Researcher: How does a small binder grip a helical surface that mixes greasy and aromatic side chains with charged ones? It has to cover the nonpolar parts without stranding a charge away from water. The target is a helix-turn-helix domain protein from Ruminococcus albus.

Target sequence: MKKITARDYLRIIRENYGTIHYCAETCGFKSSDFGNIEAGVENDIRVIANTFFLFSRRFGLNYYELMMMEAKFQLGDEPPKTKPKANVSFAELLKKTRTQAGISQAKLADTICCTKFTVYTWECGDNIPDLEMLERICYALKVPADFFDAVYKAERFQPRTPRERKKKE

Starting minibinder: MTEEEIFDILVDLIDEQAKENGVKLDTFDVDDPADQFILALLLVKIKNTNPELFDEVKKVLDDILENQEAFEKFAEYYQKKKKEKNQ

Predicted starting complex, target first:
């Protein structure tokens, strides 16, 4: 059950709630500990466990799931069992996955805190999300964190189209 | 495998995991989030390194990590085994 990392999940909740400092005061942990966890430089078991526990208690989250997510992050993934997906673009896979999850573009946008137009640009192929947004998408669609990796990595550095704006109208 | 055999395996692996991470587990506290996290790390480590053992251990670990009564049962077993090793 591969989902976004526990750190990303908590960061998304925190961003919708307030600053790191405000969240830390509310939950009762050190703001520097949470900031270092978000930055990927804090891996001490006791610091992470206490921070995640206090966060999970305050926001009503499942601490067991957070522990499993963080353990997968720290220890890495098992060897891949994946086969390459067929020649499916990120745009096509996102649209299919969102539709199969039964949620609208507007509802997905609300869940991950972006505009419906932004989701539309991803699904029509005009843009792709950054890594942080991709992880929010996986959470919202309830798919493993690596669900899009094969297609996303292939399209991450797509060439930019020439710009013609100067003579428009 | 029996529950007791799985518990013995878990005690040994938890001690090794704690030692590797510099965490002292003189007692196993069911309410200590760090002790709960050690079990999660162990489950992931077994899945990555010994997948044939994973299914049997996962059932026990999932129960321990999800249910308070199961967690307390294992915590008492762990403390018992630690006392026996210190004699």
């Amino acid at each position: 059950m591969k989902k976004i990392t526990a750190r990303d999940y908590l960061r998304i909740i925190r961003e919708n709630y307030g600053t790191i400092h405000y969240c830390a005061e509310t939950c009762g942990f050190k703001s520097s500990d949470f900031g270092n966890i978000e930055a990927g430089v804090e891996n001490d078991i006791r610091v992470i466990a206490n921070t995640f526990f206090l966060f999970s208690r305050r926001f009503g989250l499942n601490y067991y799931e957070l522990m499993m997510m963080e353990a997968k992050f720290q220890l890495g993934d098992e060897p891949p069992k994946t086969k390459p997906k067929a020649n499916v673009s990120f745009a096509e896979l996102l649209k299919k996955t969102r539709t199969q999850a039964g949620i609208s573009q507007a509802k997905l946008a609300d869940t991950i805190c972006c505009t419906k137009f932004t989701v539309y640009t991803w699904e029509c192929g005009d843009n792709i999300p950054d890594l942080e947004m991709l992880e929010r998408i996986c959470y919202a669609l309830k798919v493993p964190a690596d669900f899009f990796d094969a297609v996303y990595k292939a399209e991450r550095f797509q060439p930019r189209t020439p710009r013609e704006r100067k003579k428009k109208e | 495998m029996t529950e007791e055999e799985i518990f013995d395996i878990l005690v040994d692996l938890i001690d090794e995991q704690a030692k590797e991470n510099g965490v002292k587990l003189d007692t196993f506290d069911v309410d200590d989030p760090a002790d709960q996290f050690i079990l999660a790390l162990l489950l992931v480590k077994i899945k990555n390194t010994n997948p044939e053992l994973f299914d049997e251990v996962k059932k026990v670990l999932d129960d321990i990590l999800e249910n308070q009564e199961a967690f307390e049962k294992f915590a008492e077993y762990y403390q018992k085994k630690k006392k026996e090793k210190n004699q």

Modeller: All the structures and binding effects here are computed, and none is a laboratory measurement. Initially, the binder's second helix lies across a patch running from target Ile45 to Leu75, with binder Phe37 in the middle. Each mutant is made from, and compared with, the best design so far, called the baseline.

Researcher: What happens with binder Phe37 to Trp?

Modeller: It underperforms badly in silico. Phe37 nestles among target Ile45, Ile48, Ala49, Met67, Glu70 and Ala71, whereas the mutant has no reliable bound arrangement. The larger indole may not fit that space.

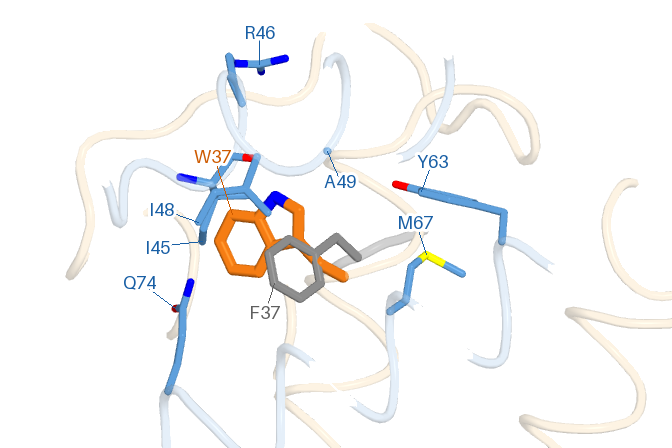
Phe37 to Trp near target Ile45, Ala49 and Met67, with the old side chain gray, the new one orange and target residues blue. The close-ups each come from a single predicted structure, whose polar contacts are dashed; the description keeps to bonds found in a majority of the models.

Researcher: And binder Ala40 to Ile together with Gln68 to Glu?

Modeller: The pair outperforms the baseline in silico, and both replacements are kept. The binder shifts, and Ile40, on the second helix, adds target Tyr64 to alanine's contacts with Met67 and Met68. Position 68, on the fourth helix, has no persistent target contact before or after. Neither replacement can be credited alone.

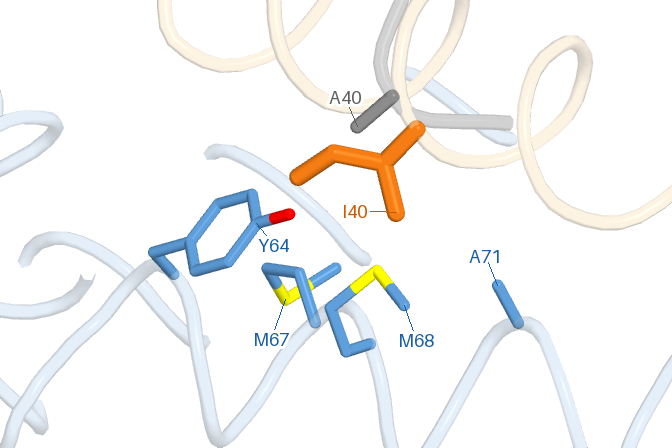
Ala40 to Ile beside target Tyr64, Met67 and Met68.

Researcher: What about binder Ile38 to Glu, on the second helix?

Modeller: This is expected to be a much stronger binder and becomes the baseline. Ile38 rests against target Ile45, which glutamate only grazes. The binder repositions: its Asp32 and Asp35 form salt bridges with target Arg46, and its Ile64 gains a backbone hydrogen bond to target Tyr64. Binder Asn21, Pro33 and Val44 lose contact with target Ile45, Ala49 and Ala71, respectively. Giving up a greasy contact apparently permits a placement with better charge pairing.

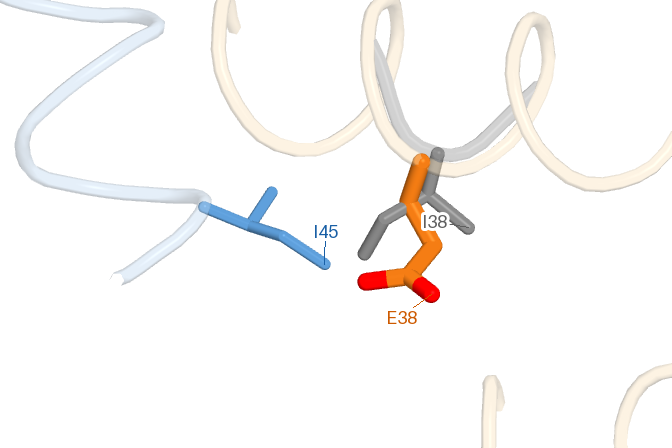
Ile38 to Glu next to target Ile45.

Researcher: How does binder Asp35 to His fare?

Modeller: It underperforms in silico. Histidine has no lasting target contact, and the binder moves, losing both salt bridges to target Arg46 and the backbone bond from binder Ile64. Renewed packing on target Ile45 and Ala49 does not compensate, suggesting that the carboxylate helps hold the preferred placement.

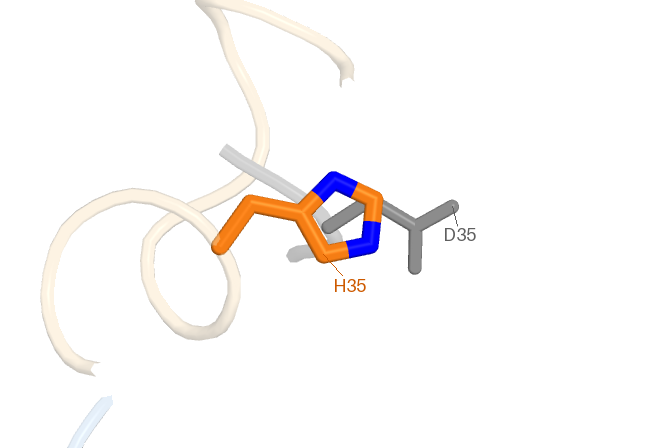
Asp35 to His, with no target residue close enough to be drawn.

Researcher: Suppose binder Glu68 goes to Asp?

Modeller: A weaker binder is expected. In the current baseline, Glu68 hydrogen-bonds to target Asn62 and leans on Tyr64. Aspartate does both too, so the contacts do not explain the decline, though its shorter reach might strain the geometry.

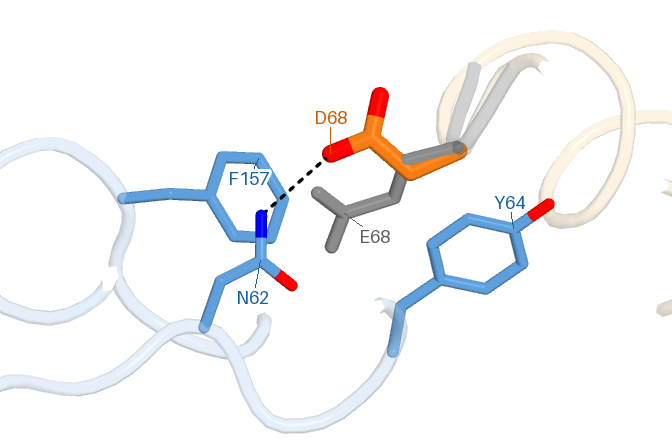
Glu68 to Asp near target Asn62, Tyr64 and Phe157.

Researcher: And binder Glu68 to Met?

Modeller: That mutant underperforms in silico. Methionine still lies against target Tyr64, but the hydrogen bond to Asn62 disappears, as does a backbone bond from binder Glu66 to target Tyr64. Length without a polar tip seems insufficient.

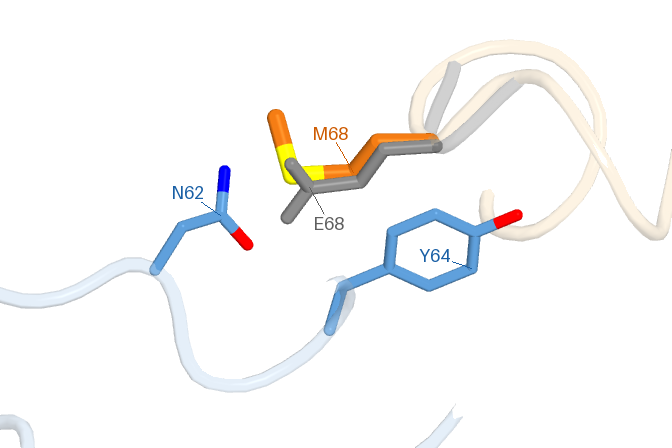
Glu68 to Met beside target Asn62 and Tyr64.

Researcher: What of binder Pro33 to Leu combined with Ile40 to Phe?

Modeller: Together they are expected to give a far weaker binder. In the baseline, Pro33 touches target Phe53 and Tyr63, with a backbone hydrogen bond to the latter, while Ile40 covers target Tyr64, Met67 and Met68. The mutant has no convincing docked structure. Losing proline's rigidity or adding bulk could be responsible, and the two replacements cannot be separated.

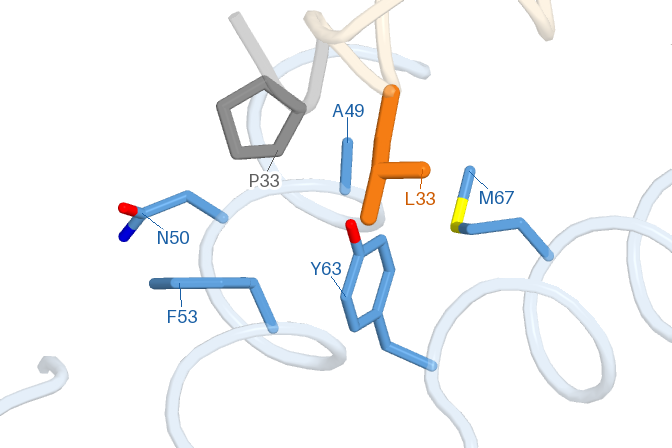
Pro33 to Leu near target Ala49, Phe53 and Tyr63.

Researcher: What does binder Glu68 to Gln do?

Modeller: It performs about level with the baseline in silico, so glutamate stays. Glutamine preserves the hydrogen bond to target Asn62 and the packing on Tyr64. Reach and hydrogen bonding appear to matter more here than charge.

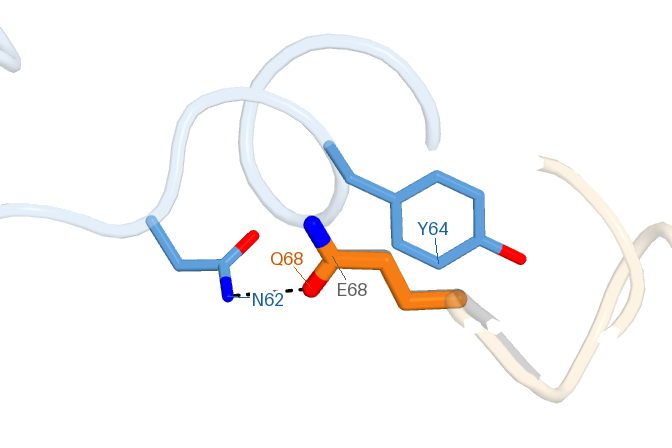
Glu68 to Gln beside target Asn62 and Tyr64.

Researcher: And binder Glu68 to Ala?

Modeller: Alanine is expected to make a weaker binder. It still touches target Tyr64, but the bond to Asn62 is gone and the binder shifts. This fits a preference for a long polar side chain.

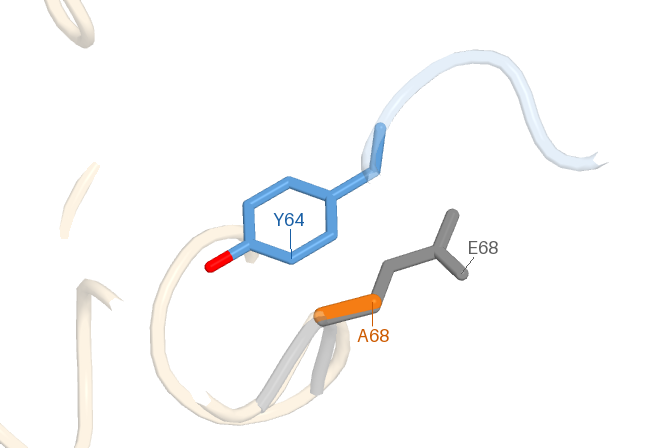
Glu68 to Ala next to target Tyr64.

Researcher: How about binder Ala34 to Lys, early in the second helix?

Modeller: In silico, it underperforms the baseline. Alanine sits against target Arg46. Lysine retains that contact and reaches target Ala49, but brings its positive charge close to the arginine's. Repulsion probably outweighs the extra packing.

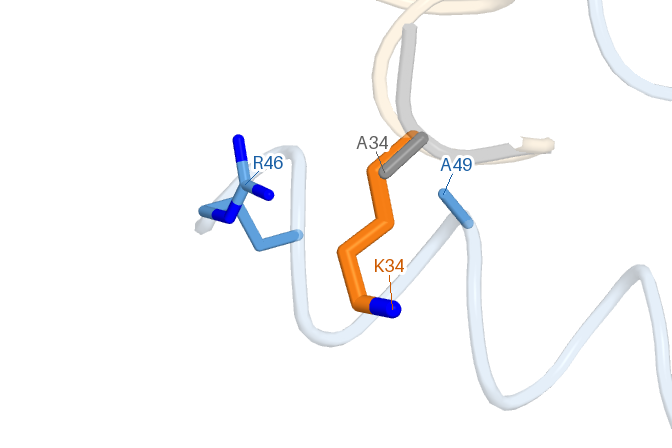
Ala34 to Lys near target Arg46 and Ala49.

Researcher: What comes of binder Ile40 to Ala?

Modeller: It outperforms the baseline in silico and is carried forward. Alanine gives up target Tyr64 but keeps Met67 and Met68. Meanwhile, binder Leu41 reaches target Gln74, and target Lys72 gains packing from binder Val44 and a backbone hydrogen bond from binder Leu65. The smaller residue may let its neighbours settle closer. Isoleucine arrived in a paired replacement and before Glu38, so that earlier gain never established its worth.

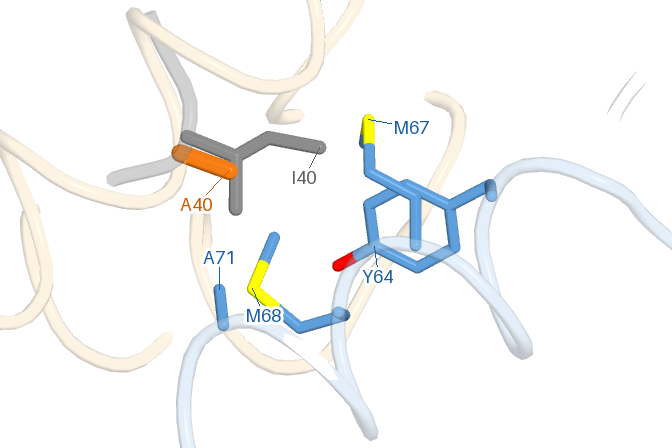
Ile40 to Ala beside target Tyr64, Met67 and Met68.

Researcher: And binder Phe71 to Ile, on the fourth helix?

Modeller: A much weaker binder is expected. The ring spans target Tyr64, Met67 and Met68, while isoleucine reaches only Tyr64. Binder Gln36 also loses target Met67, and binder Leu65 loses its backbone bond to target Lys72. A broad aromatic face seems better suited to covering the methionines.

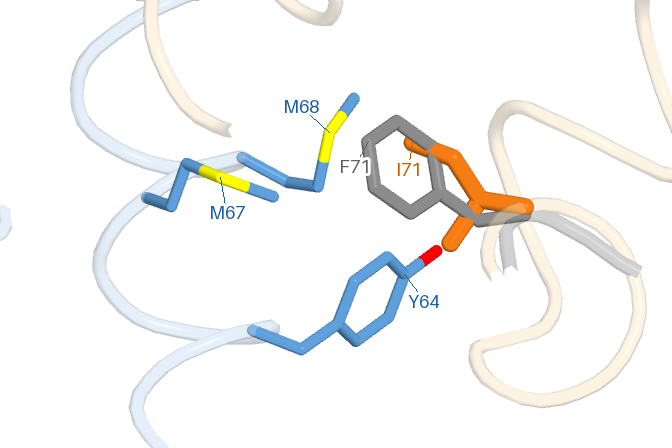
Phe71 to Ile near target Tyr64, Met67 and Met68.

Researcher: What about binder Lys47 to Glu, on the second helix?

Modeller: It underperforms by a wide margin in silico. Lys47 has no stable target partner, whereas glutamate forms a salt bridge with target Lys72. The binder moves and picks up other contacts, including binder Leu43 on target Met68. However, binder Ile64 and Leu65 lose their backbone bonds to target Tyr64, and binder Leu41 leaves target Gln74. The new charge pair may pull the binder out of a better arrangement.

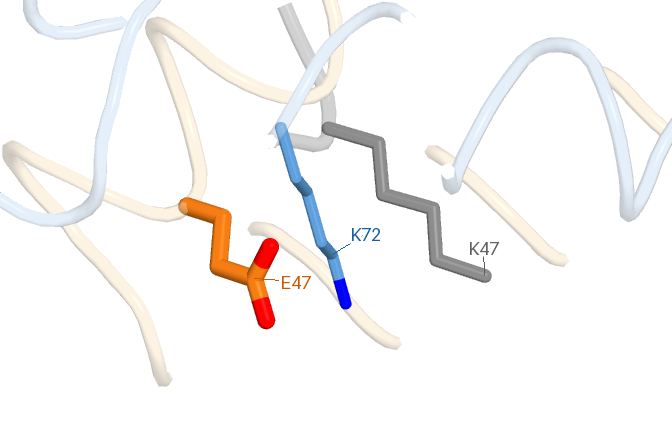
Lys47 to Glu beside target Lys72.

Researcher: How does binder Phe37 to Asn do?

Modeller: It is expected to be a far weaker binder. Phenylalanine's packing between target Ile45, Ile48, Met67 and their neighbours gives way to a complex that cannot be placed with confidence. A small amide presumably leaves this largely nonpolar space unfilled.

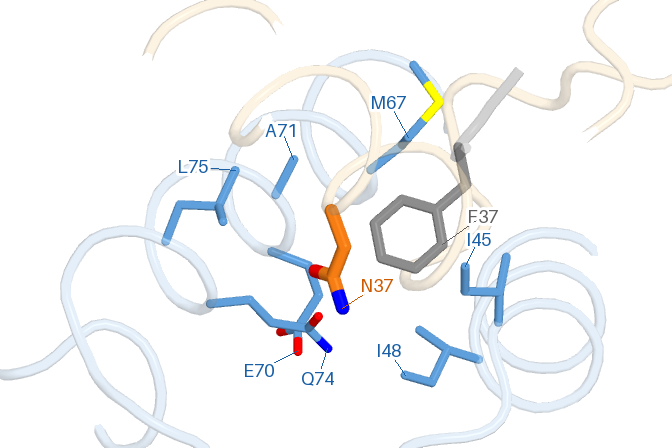
Phe37 to Asn among target Ile45, Ile48, Met67 and Ala71.

Researcher: And binder Lys45 to Arg, on the second helix?

Modeller: The mutant roughly ties with the baseline in silico, and lysine is retained. Both side chains lie against target Leu75, probably through their hydrocarbon stems, making the type of positive tip unimportant.

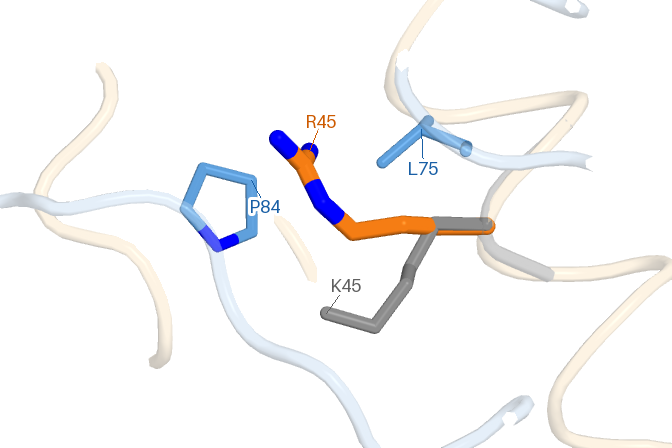
Lys45 to Arg near target Leu75 and Pro84.

Researcher: What about binder Glu38 to Asp with Ala40 to Phe?

Modeller: The combination underperforms heavily in silico. Aspartate, like glutamate, just brushes target Ile45. Phe40 adds target Ala71 to the methionine contacts, and binder Pro33 regains target Ala49. Yet binder Gln36 loses target Tyr63 and Met67, and binder Leu41 loses target Gln74. The ring could be wedging the surfaces apart, although neither replacement is isolated.

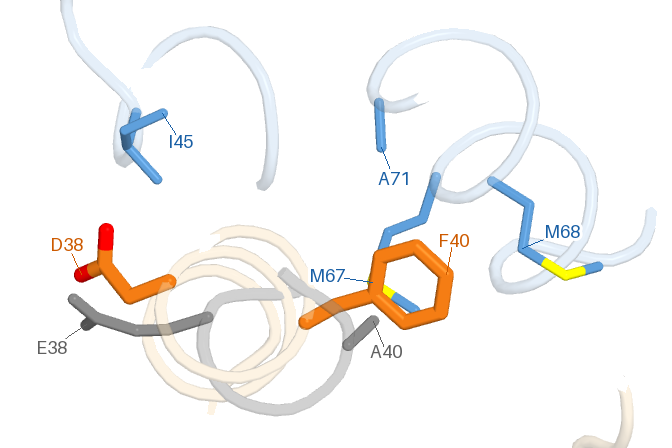
Ala40 to Phe and Glu38 to Asp near target Ile45, Met67, Met68 and Ala71.

Researcher: And binder Phe37 to Thr?

Modeller: Threonine is expected to make a much weaker binder. No dependable bound structure emerges to replace the ring's contacts with target Ile45, Met67 and the surrounding residues. Taken with tryptophan and asparagine, this suggests a space that needs both phenylalanine's size and its nonpolar character.

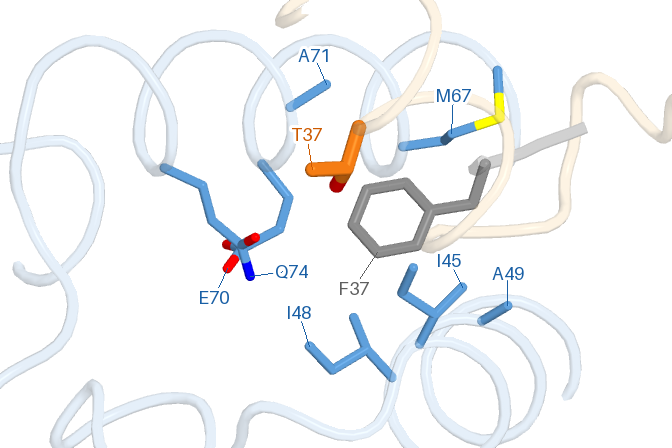
Phe37 to Thr among target Ile45, Ile48, Met67 and Ala71.

Researcher: Which design is best overall?

Modeller: The baseline reached when position 40 returns to alanine, which differs from the start by Ile38 to Glu and Gln68 to Glu. It far outperforms the start in silico, with a confidently predicted interface.

Final minibinder: MTEEEIFDILVDLIDEQAKENGVKLDTFDVDDPADQFELALLLVKIKNTNPELFDEVKKVLDDILENEEAFEKFAEYYQKKKKEKNQ

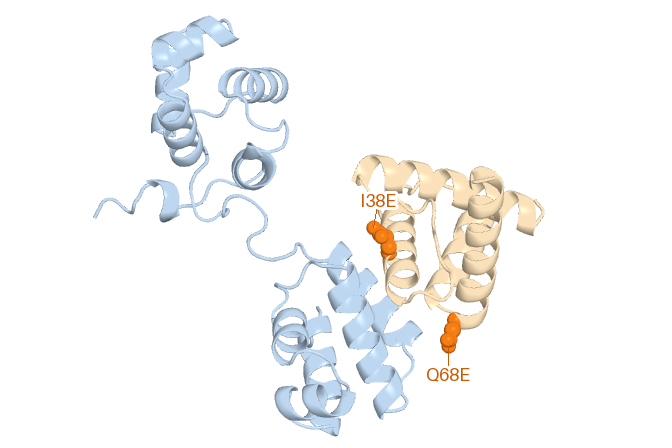
The whole final complex, with the target pale blue, the binder pale orange and side chains that differ from the start as orange spheres.

Researcher: So what does this target want from a binder?

Modeller: The predictions favor phenylalanine at binder position 37, between target Ile45 and Met67, and at position 71, over target Tyr64, Met67 and Met68. Binder Pro33, Gln36, Leu41 and Val44 extend the packing, with a small alanine preferred at 40. Around that core, they favor binder Asp32 and Asp35 paired with target Arg46, glutamate over isoleucine at 38, and glutamate or glutamine at 68 to reach target Asn62. Lysine and arginine serve equally at 45.

They disfavor larger or small polar replacements for binder Phe37, isoleucine in place of Phe71, and a positive charge at 34 beside target Arg46. They also argue against an acid at binder position 47, whose salt bridge comes with the loss of backbone hydrogen bonds between the binder's third helix and target Tyr64.